Biochemist: This site on an archaeal KaiC-like domain-containing protein mixes charged and polar groups with hydrophobic patches. How can a nanobody cover the greasy parts while giving partners to the polar groups it takes out of water?

The target is: MDLIEEVKNKQIVLVVLPKTQYTNKLIEVVKAVDVVSNKVCYVCLNKPYNSIIDNLKANNLDLDKYFFIDVLTSTVKTPEPTDNCEFVQSPSALTDISLAFTKAVQEMNCNNVLFDAISTLTIYQDIGEIIKFTQNLMTKARVSGVKSVYIALKEDSDELVKDLTMFVDGVVELG

The starting nanobody is: QVQLQESGGGLVQPGGSLRLSCAASGTDSGLYNAGWYRQAPGKERELVASISLLIGPDYAESVEGRFTISRDNVKNTLYLQMNSLKPEDTAMYYCRDDFDNSWGQGTQVTVSS

Modelled complex:
């Protein structure tokens, strides 16, 4: 399965990658999303904004092409305001994440949304709630004509991956 | 504020080993989400090894199998065990808490015969 072709041709893609190769495979996914997108919303679910922008810079990606949703930084400190990042109070604040998603699509003109990684929400919320939440976001993306890419880990609960697989347009397994 | 002190660098021959340490002090971090980065002359700083509560240890492809990141909860110290060192591992090495906006001075690792 060609990652770039799936992200280019499918509206909603689930990418499953191995936990032990996460850093290596993550950048492959980001580059594929970048090349097919005008403006990317990067949802920071595992590593915070500061870590993500360092990784993007190290890989010569243009930060001006990105808007970020960070659900982690506010759990440990008050973030410094930035024009390119929406800081959500916690990963358990699903309503606030949904509002930030809407801002990214409608106000920031993002045409692709990358969730890195949806698996991390299962630590803070029941799997049933995560599945319902992601289905609602997928509906919003389809109505808006916006692409989205969801990263999950091979080692995650079979329930999460199985249920998400039923609702996406394509699945890519890396590694 | 978090203050980080990297140590353990030095000159080593190819095939050798070094163990880097990063001691954290302050109220904002315990290095639970953190990483080791390196910067060789004329290159961008790159992530070498990463640890997080949610995903655990993972590594850049160039060091996988040779380097091991770990954390001592009691000492609040992040480690990078570097084995089978190669000349291309020569760089200034930095630790960083994922939530921090700043970099320390780092510790130099030089691999040469």
């Amino acid at each position: 399965m060609d990652l770039i072709e799936e992200v280019k041709n499918k509206q909603i893609v689930l990418v499953v990658l191995p936990k032990t190769q996460y850093t290596n495979k993550l950048i492959e996914v980001v580059k594929a999303v970048d090349v097919v997108s005008n403006k990317v919303c990067y949802v920071c679910l595992n590593k915070p904004y500061n870590s993500i922008i360092d990784n993007l810079k190290a890989n010569n990606l243009d930060l001006d092409k990105y808007f970020f949703i960070d659900v982690l930084t506010s759990t440990v400190k008050t973030p410094e305001p930035t024009d390119n990042c929406e800081f959500v109070q916690s990963p358990s604040a699903l309503t606030d994440i949904s509002l930030a998603f809407t801002k990214a699509v409608q106000e920031m003109n993002c045409n692709n949304v990358l969730f890195d990684a949806i698996s991390t929400l299962t630590i803070y919320q029941d799997i049933g709630e995560i599945i319902k939440f992601t289905q609602n976001l997928m509906t919003k993306a389809r109505v808006s004509g916006v692409k989205s890419v969801y990263i999950a880990l091979k080692e995650d609960s079979d329930e999460l991956v199985k249920d998400l697989t039923m609702f996406v347009d394509g699945v890519v397994e890396l590694g | 504020q978090v203050q980080l002190q990297e140590s353990g660098g030095g000159l080593v021959q190819p095939g050798g080993s070094l163990r880097l340490s990063c001691a954290a002090s302050g109220t904002d971090s315990g290095l639970y989400n953190a990483g080791w980065y390196r910067q060789a002359p004329g290159k961008e700083r790159e992530l070498v090894a990463s640890i997080s509560l949610l995903i655990g240890p993972d590594y850049a492809e160039s060091v996988e199998g040779r380097f091991t990141i770990s954390r001592d909860n009691v000492k609040n110290t992040l480690y990078l065990q570097m084995n089978s060192l190669k000349p291309e591992d020569t760089a200034m090495y930095y630790c960083r808490d994922d939530f921090d906006n700043s970099w320390g001075q780092g510790t130099q690792v030089t691999v040469s015969s």

Structural biologist: Every structure and binding effect here is a model's prediction, with no assay behind it. Residues are numbered sequentially along each chain, without an antibody scheme. Each round mutates the incumbent, the best design so far.

Biochemist: What does Ile55→Val do in the binder's CDR2?

Structural biologist: Ile55 rests against target Tyr22, Asn46 and Leu153. The mutant ranks about the same, so the starting design stays. Valine, one carbon smaller, loses Leu153, which suggests that contact contributes little here.

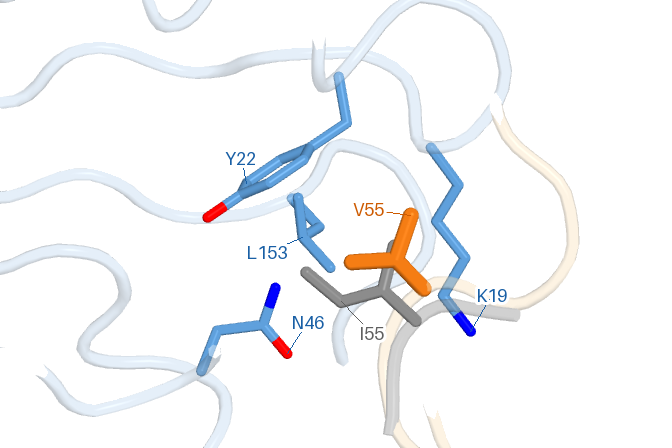
Ile55→Val, with the old side chain gray, the new one orange, and target Lys19, Tyr22, Asn46 and Leu153 blue. Only one of the repeated predictions is pictured each time, with dashes for its possible hydrogen bonds; the discussion ignores those that don't recur across predictions.

Biochemist: And Ile55→Leu/Asp98→Pro?

Structural biologist: Ile55 has those same neighbours, while Asp98, in CDR3, forms a salt bridge with target Lys47 and touches Pro48 and Ser51. The predicted effect is strongly negative, and no reliable binding geometry emerges. Proline removes the charge and constrains the backbone, but leucine may share the blame.

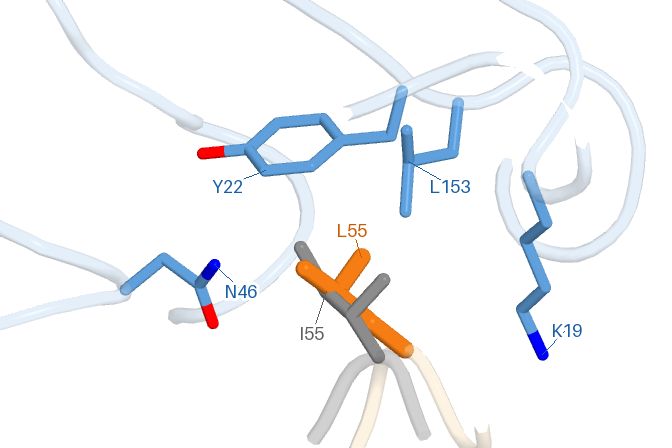
Ile55→Leu beside target Tyr22, Asn46 and Leu153.

Biochemist: What about Ser50→Trp/Leu54→Trp in CDR2?

Structural biologist: Ser50 hydrogen-bonds to target Lys47, and Leu54 lies against target Thr120 and Ile123. This pair ranks far lower, with no dependable placement on the target. One or both bulky indoles may crowd the interface.

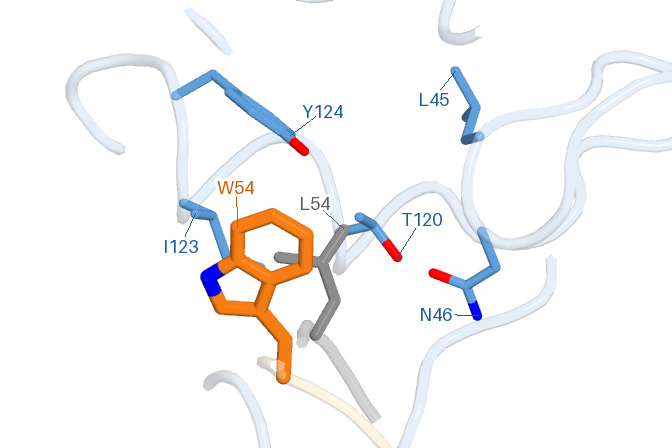
Leu54→Trp near target Thr120, Ile123 and Tyr124.

Biochemist: How does Leu54→Met/Asp98→Asn fare?

Structural biologist: It replaces the leucine on target Thr120 and Ile123 and the aspartate paired with target Lys47. It is expected to help, and becomes the incumbent. Met54 keeps that packing and adds a backbone hydrogen bond to target Lys19. Asn98 still touches target Pro48 and Ser51 but loses the salt bridge, and binder Glu61 loses its backbone bond to target Asn24. Flexible methionine may fit well enough to offset the losses, though neither mutation is tested alone.

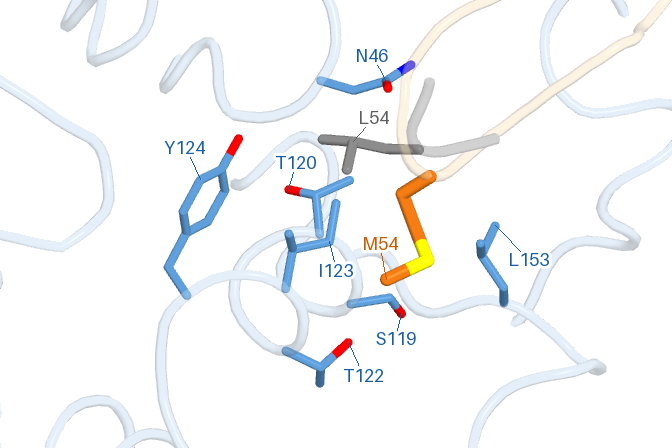
Leu54→Met among target Ser119, Thr120, Ile123 and Leu153.

Biochemist: From there, Met54→Thr/Phe99→Trp?

Structural biologist: Met54 covers target Thr120 and Ile123. Phe99, in CDR3, sits against target Pro48, Leu72, Thr73 and Val76. The mutations are predicted to destabilize the complex greatly, leaving its arrangement uncertain. Threonine may be too short for its patch, or tryptophan too large for the other.

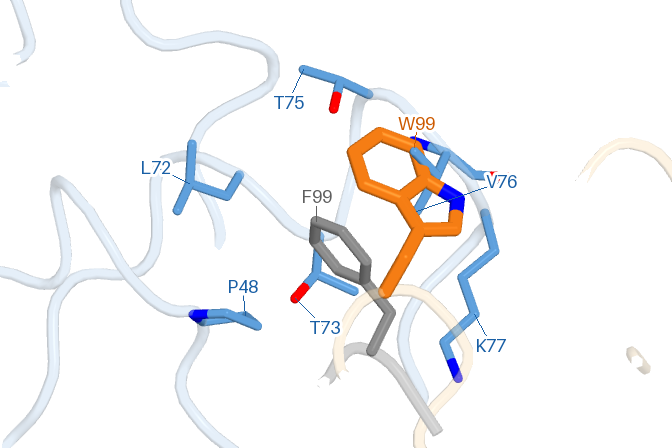
Phe99→Trp laid onto the earlier design's pose, by target Pro48, Leu72 and Val76.

Biochemist: And Phe99→Met alone?

Structural biologist: Besides that packing, Phe99 makes backbone hydrogen bonds to target Asn50 and Lys77. The predicted effect is positive, and Met99 is carried forward. It keeps target Pro48, Leu72 and Val76 but gives up Thr73 and those bonds. Binder Arg96 gains a hydrogen bond to the backbone of target Asn50, and binder Asn98 to target Ser51, while binder Asn101 loses its bond to Asn50. A pliable hydrophobic chain probably lets the loop settle more comfortably than a rigid ring does.

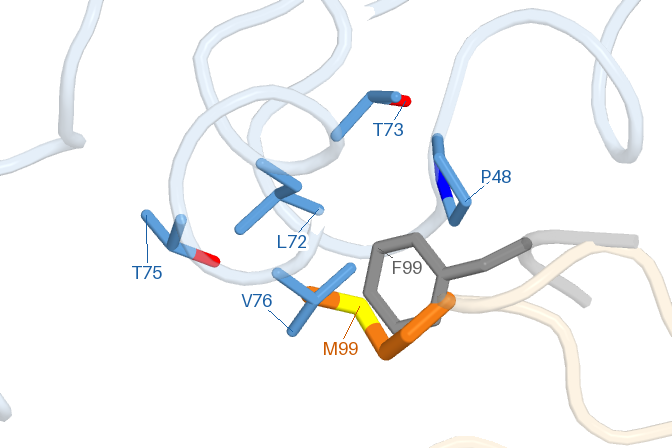
Phe99→Met against target Pro48, Leu72, Thr73 and Val76.

Biochemist: What comes of Met54→Trp/Met99→Glu?

Structural biologist: Met54 now touches target Thr120, Ile123 and Leu153, and Met99 occupies the patch around target Leu72. The pair is expected to hurt badly, and its contacts cannot be assigned. Burying a carboxylate among hydrocarbons is usually costly, and tryptophan may overfill position 54.

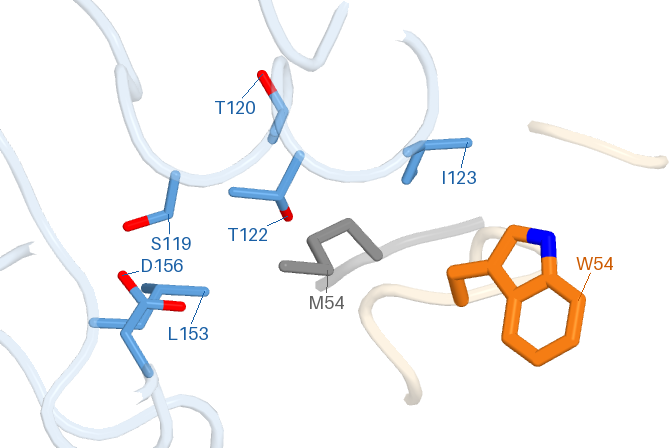
Met54→Trp laid onto the earlier design's pose, by target Thr120, Ile123 and Leu153.

Biochemist: How about Asp58→Gln/Met99→Val?

Structural biologist: Asp58, in CDR2, touches target Thr20 and hydrogen-bonds to the side chain and backbone of Thr23. Met99 meets target Pro48, Leu72 and Val76. The variant ranks far lower and yields no trustworthy structure. Glutamine may disrupt the hydrogen-bond geometry, or valine may lack methionine's reach.

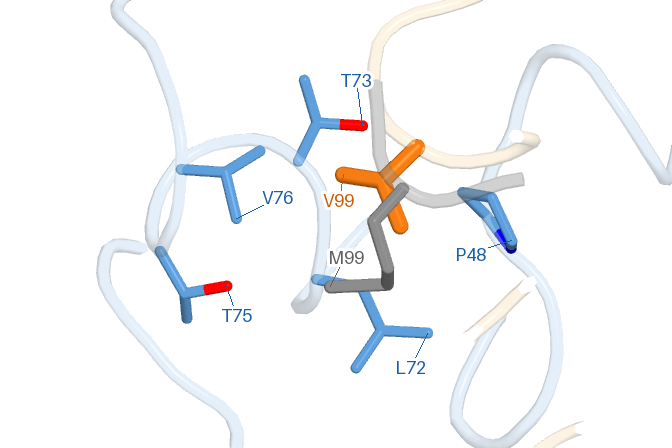
Met99→Val near target Pro48, Leu72 and Val76.

Biochemist: Further along CDR3, Asp100→Gln/Asn101→Tyr?

Structural biologist: Asp100 bonds through its backbone to target Lys77, and Asn101 leans on target Asn50. The predicted effect is negative. Gln100 keeps the backbone bond, while Tyr101 adds packing with target Pro48 and Thr73 and a hydrogen bond to Thr73. However, binder Arg96 loses its bond to the backbone of target Asn50. That loss, or the removed charge, may outweigh the added contacts.

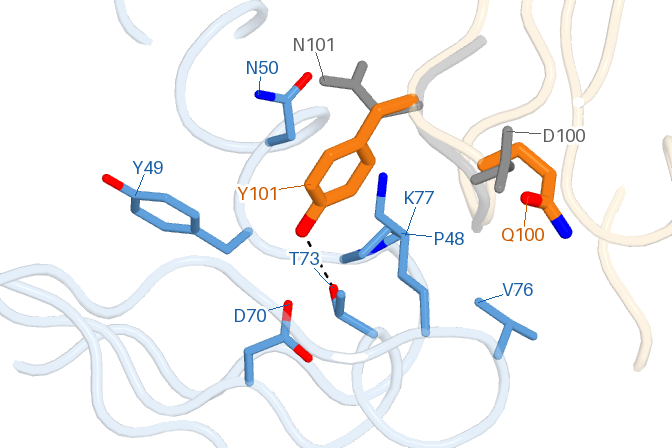
Asp100→Gln/Asn101→Tyr with target Pro48, Asn50, Thr73 and Lys77.

Biochemist: What does Ser52→Asp/Arg96→Lys do?

Structural biologist: Ser52, in CDR2, hydrogen-bonds to target Asn46. Arg96, in CDR3, forms a salt bridge with target Asp54 and contacts Asn50 and Ser51. The pair is predicted to destabilize the complex severely, and no convincing orientation is found. Lysine keeps the charge but lacks arginine's broad hydrogen-bonding group, and aspartate may bury a charge where a hydroxyl fits.

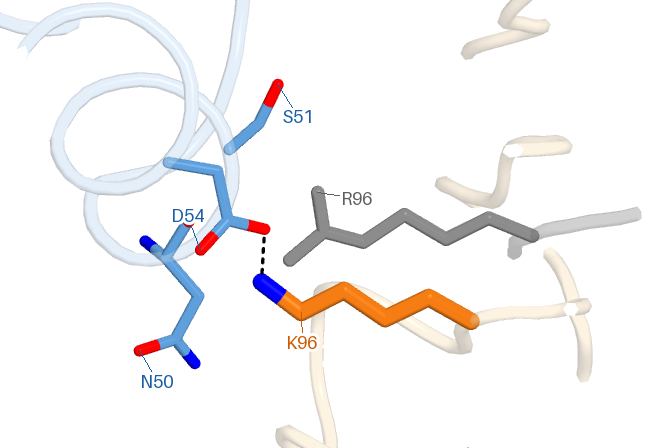
Arg96→Lys beside target Asn50, Ser51 and Asp54.

Biochemist: And Tyr59→Gln/Asn98→Asp?

Structural biologist: Tyr59, in CDR2, makes a backbone hydrogen bond to target Asn24, while Asn98 touches target Pro48 and bonds to Ser51. This variant ranks higher and becomes the incumbent. Gln59 only grazes Asn24. Asp98 keeps the Ser51 bond and restores the salt bridge to target Lys47, which also gains hydrogen bonds from binder Asn33 and the backbone of binder Ala34. Better enclosure of that lysine is a plausible reason, though Gln59 may contribute.

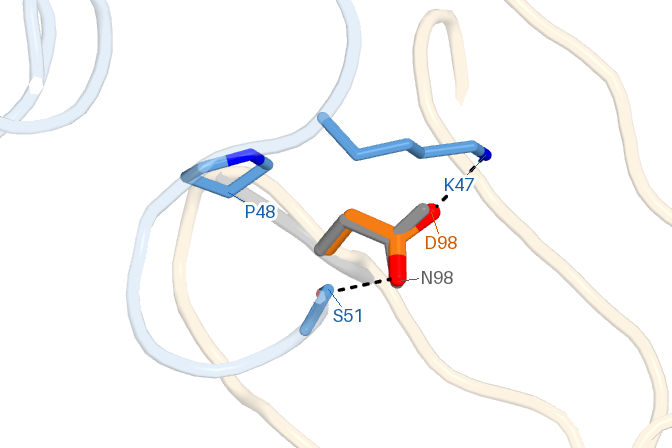
Asn98→Asp with target Lys47, Pro48 and Ser51.

Biochemist: What about Ile55→Leu by itself?

Structural biologist: Ile55 now lies against target Lys19, Tyr22 and Leu153. The mutation is expected to hurt. Leucine trades Lys19 for target Asn46, and binder Asp58 loses a hydrogen bond to the backbone of Tyr22. The two side chains are isomers, so the position of the branch probably matters.

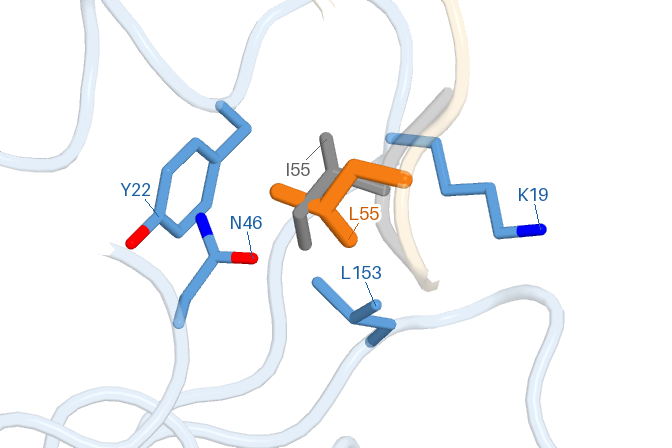
Ile55→Leu among target Lys19, Tyr22, Asn46 and Leu153.

Biochemist: How does Asp98→Thr/Asp100→Trp compare?

Structural biologist: Asp98 engages target Lys47, Pro48 and Ser51, and the Asp100 backbone holds target Lys77. The pair ranks lower. Trp100 keeps that bond and reaches target Val76. Thr98 touches Pro48 and Ser51 but makes neither the salt bridge nor the hydrogen bond, a loss the extra packing apparently cannot repay.

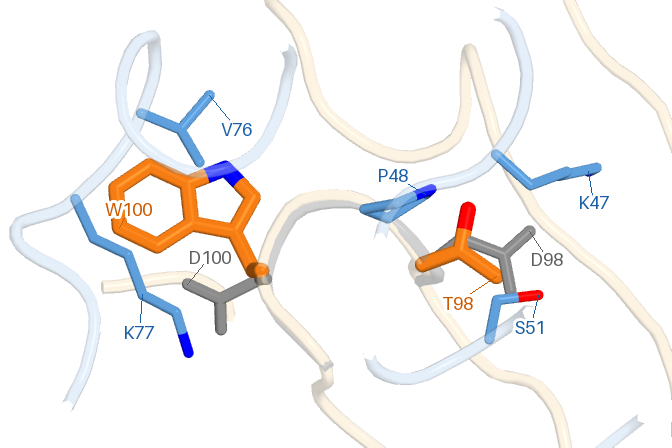
Asp98→Thr/Asp100→Trp near target Lys47, Ser51, Val76 and Lys77.

Biochemist: And Asp98→Val?

Structural biologist: This replaces the same partner of target Lys47 and Ser51. The predicted effect is strongly negative, with no reliable complex to inspect. Since Asn98 appears in an earlier incumbent, charge loss alone may not explain it. Valine is also branched near the backbone, and its side chain cannot hydrogen-bond.

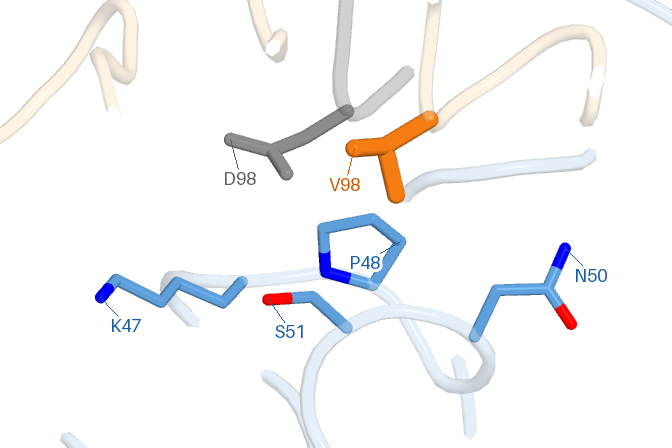
Asp98→Val beside target Lys47, Pro48 and Ser51.

Biochemist: What happens with Asn33→Gly/Asp98→Gln?

Structural biologist: Asn33, in CDR1, hydrogen-bonds to the backbone of target Asn46 and to Lys47, the salt-bridge partner of binder Asp98. The mutations are expected to hurt greatly, and the binding geometry is unresolved. Glycine removes a side chain while glutamine is neutral and longer than aspartate, so both could loosen the network around Lys47.

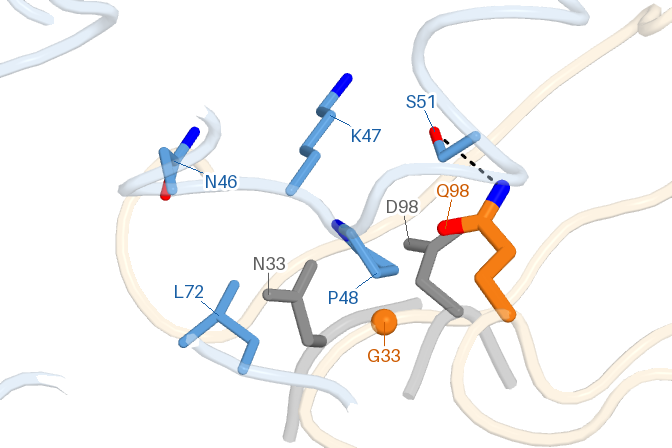
Asn33→Gly/Asp98→Gln with target Asn46, Lys47, Pro48 and Ser51.

Biochemist: Which design is best overall?

Structural biologist: The one carrying Leu54→Met/Tyr59→Gln/Phe99→Met, with position 98 back at aspartate. It ranks far higher than the start, and its interface is predicted with confidence.

Its sequence is: QVQLQESGGGLVQPGGSLRLSCAASGTDSGLYNAGWYRQAPGKERELVASISLMIGPDQAESVEGRFTISRDNVKNTLYLQMNSLKPEDTAMYYCRDDMDNSWGQGTQVTVSS

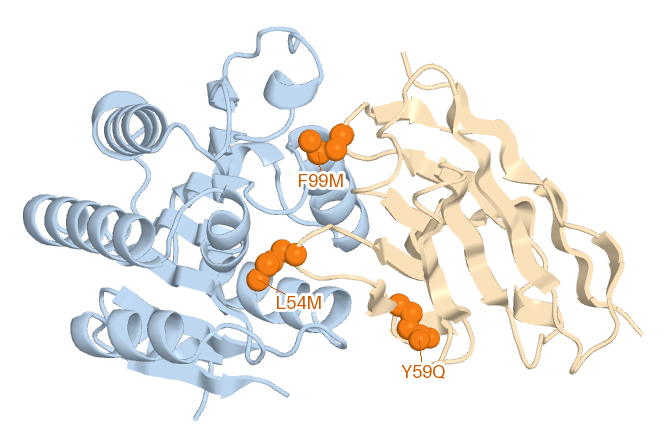
The whole final complex, with the target pale blue, the binder pale orange, and side chains that differ from the start as orange spheres.

Biochemist: So what does this target want from a binder?

Structural biologist: The predictions favor a polar centre with flexible hydrophobic groups alongside. Target Lys47 is surrounded by binder Asp98, Asn33, Ser50 and backbone groups, while binder Ser52 holds target Asn46. Position 98 suits a short polar side chain, with aspartate apparently preferred and asparagine tolerated.

Methionine is favored at binder position 99, against target Pro48, Leu72 and Val76, and less certainly at 54, against target Thr120, Ile123 and Leu153. Binder position 55 suits isoleucine, or valine in the starting context, over leucine. The predictions also favor keeping binder Asp58 on target Thr23 and binder Arg96 on target Asp54.

They argue directly against valine at 98. From paired mutations only, they also caution against tryptophan at 50, 54 or 99, glutamate or valine at 99, and proline, threonine or glutamine at 98.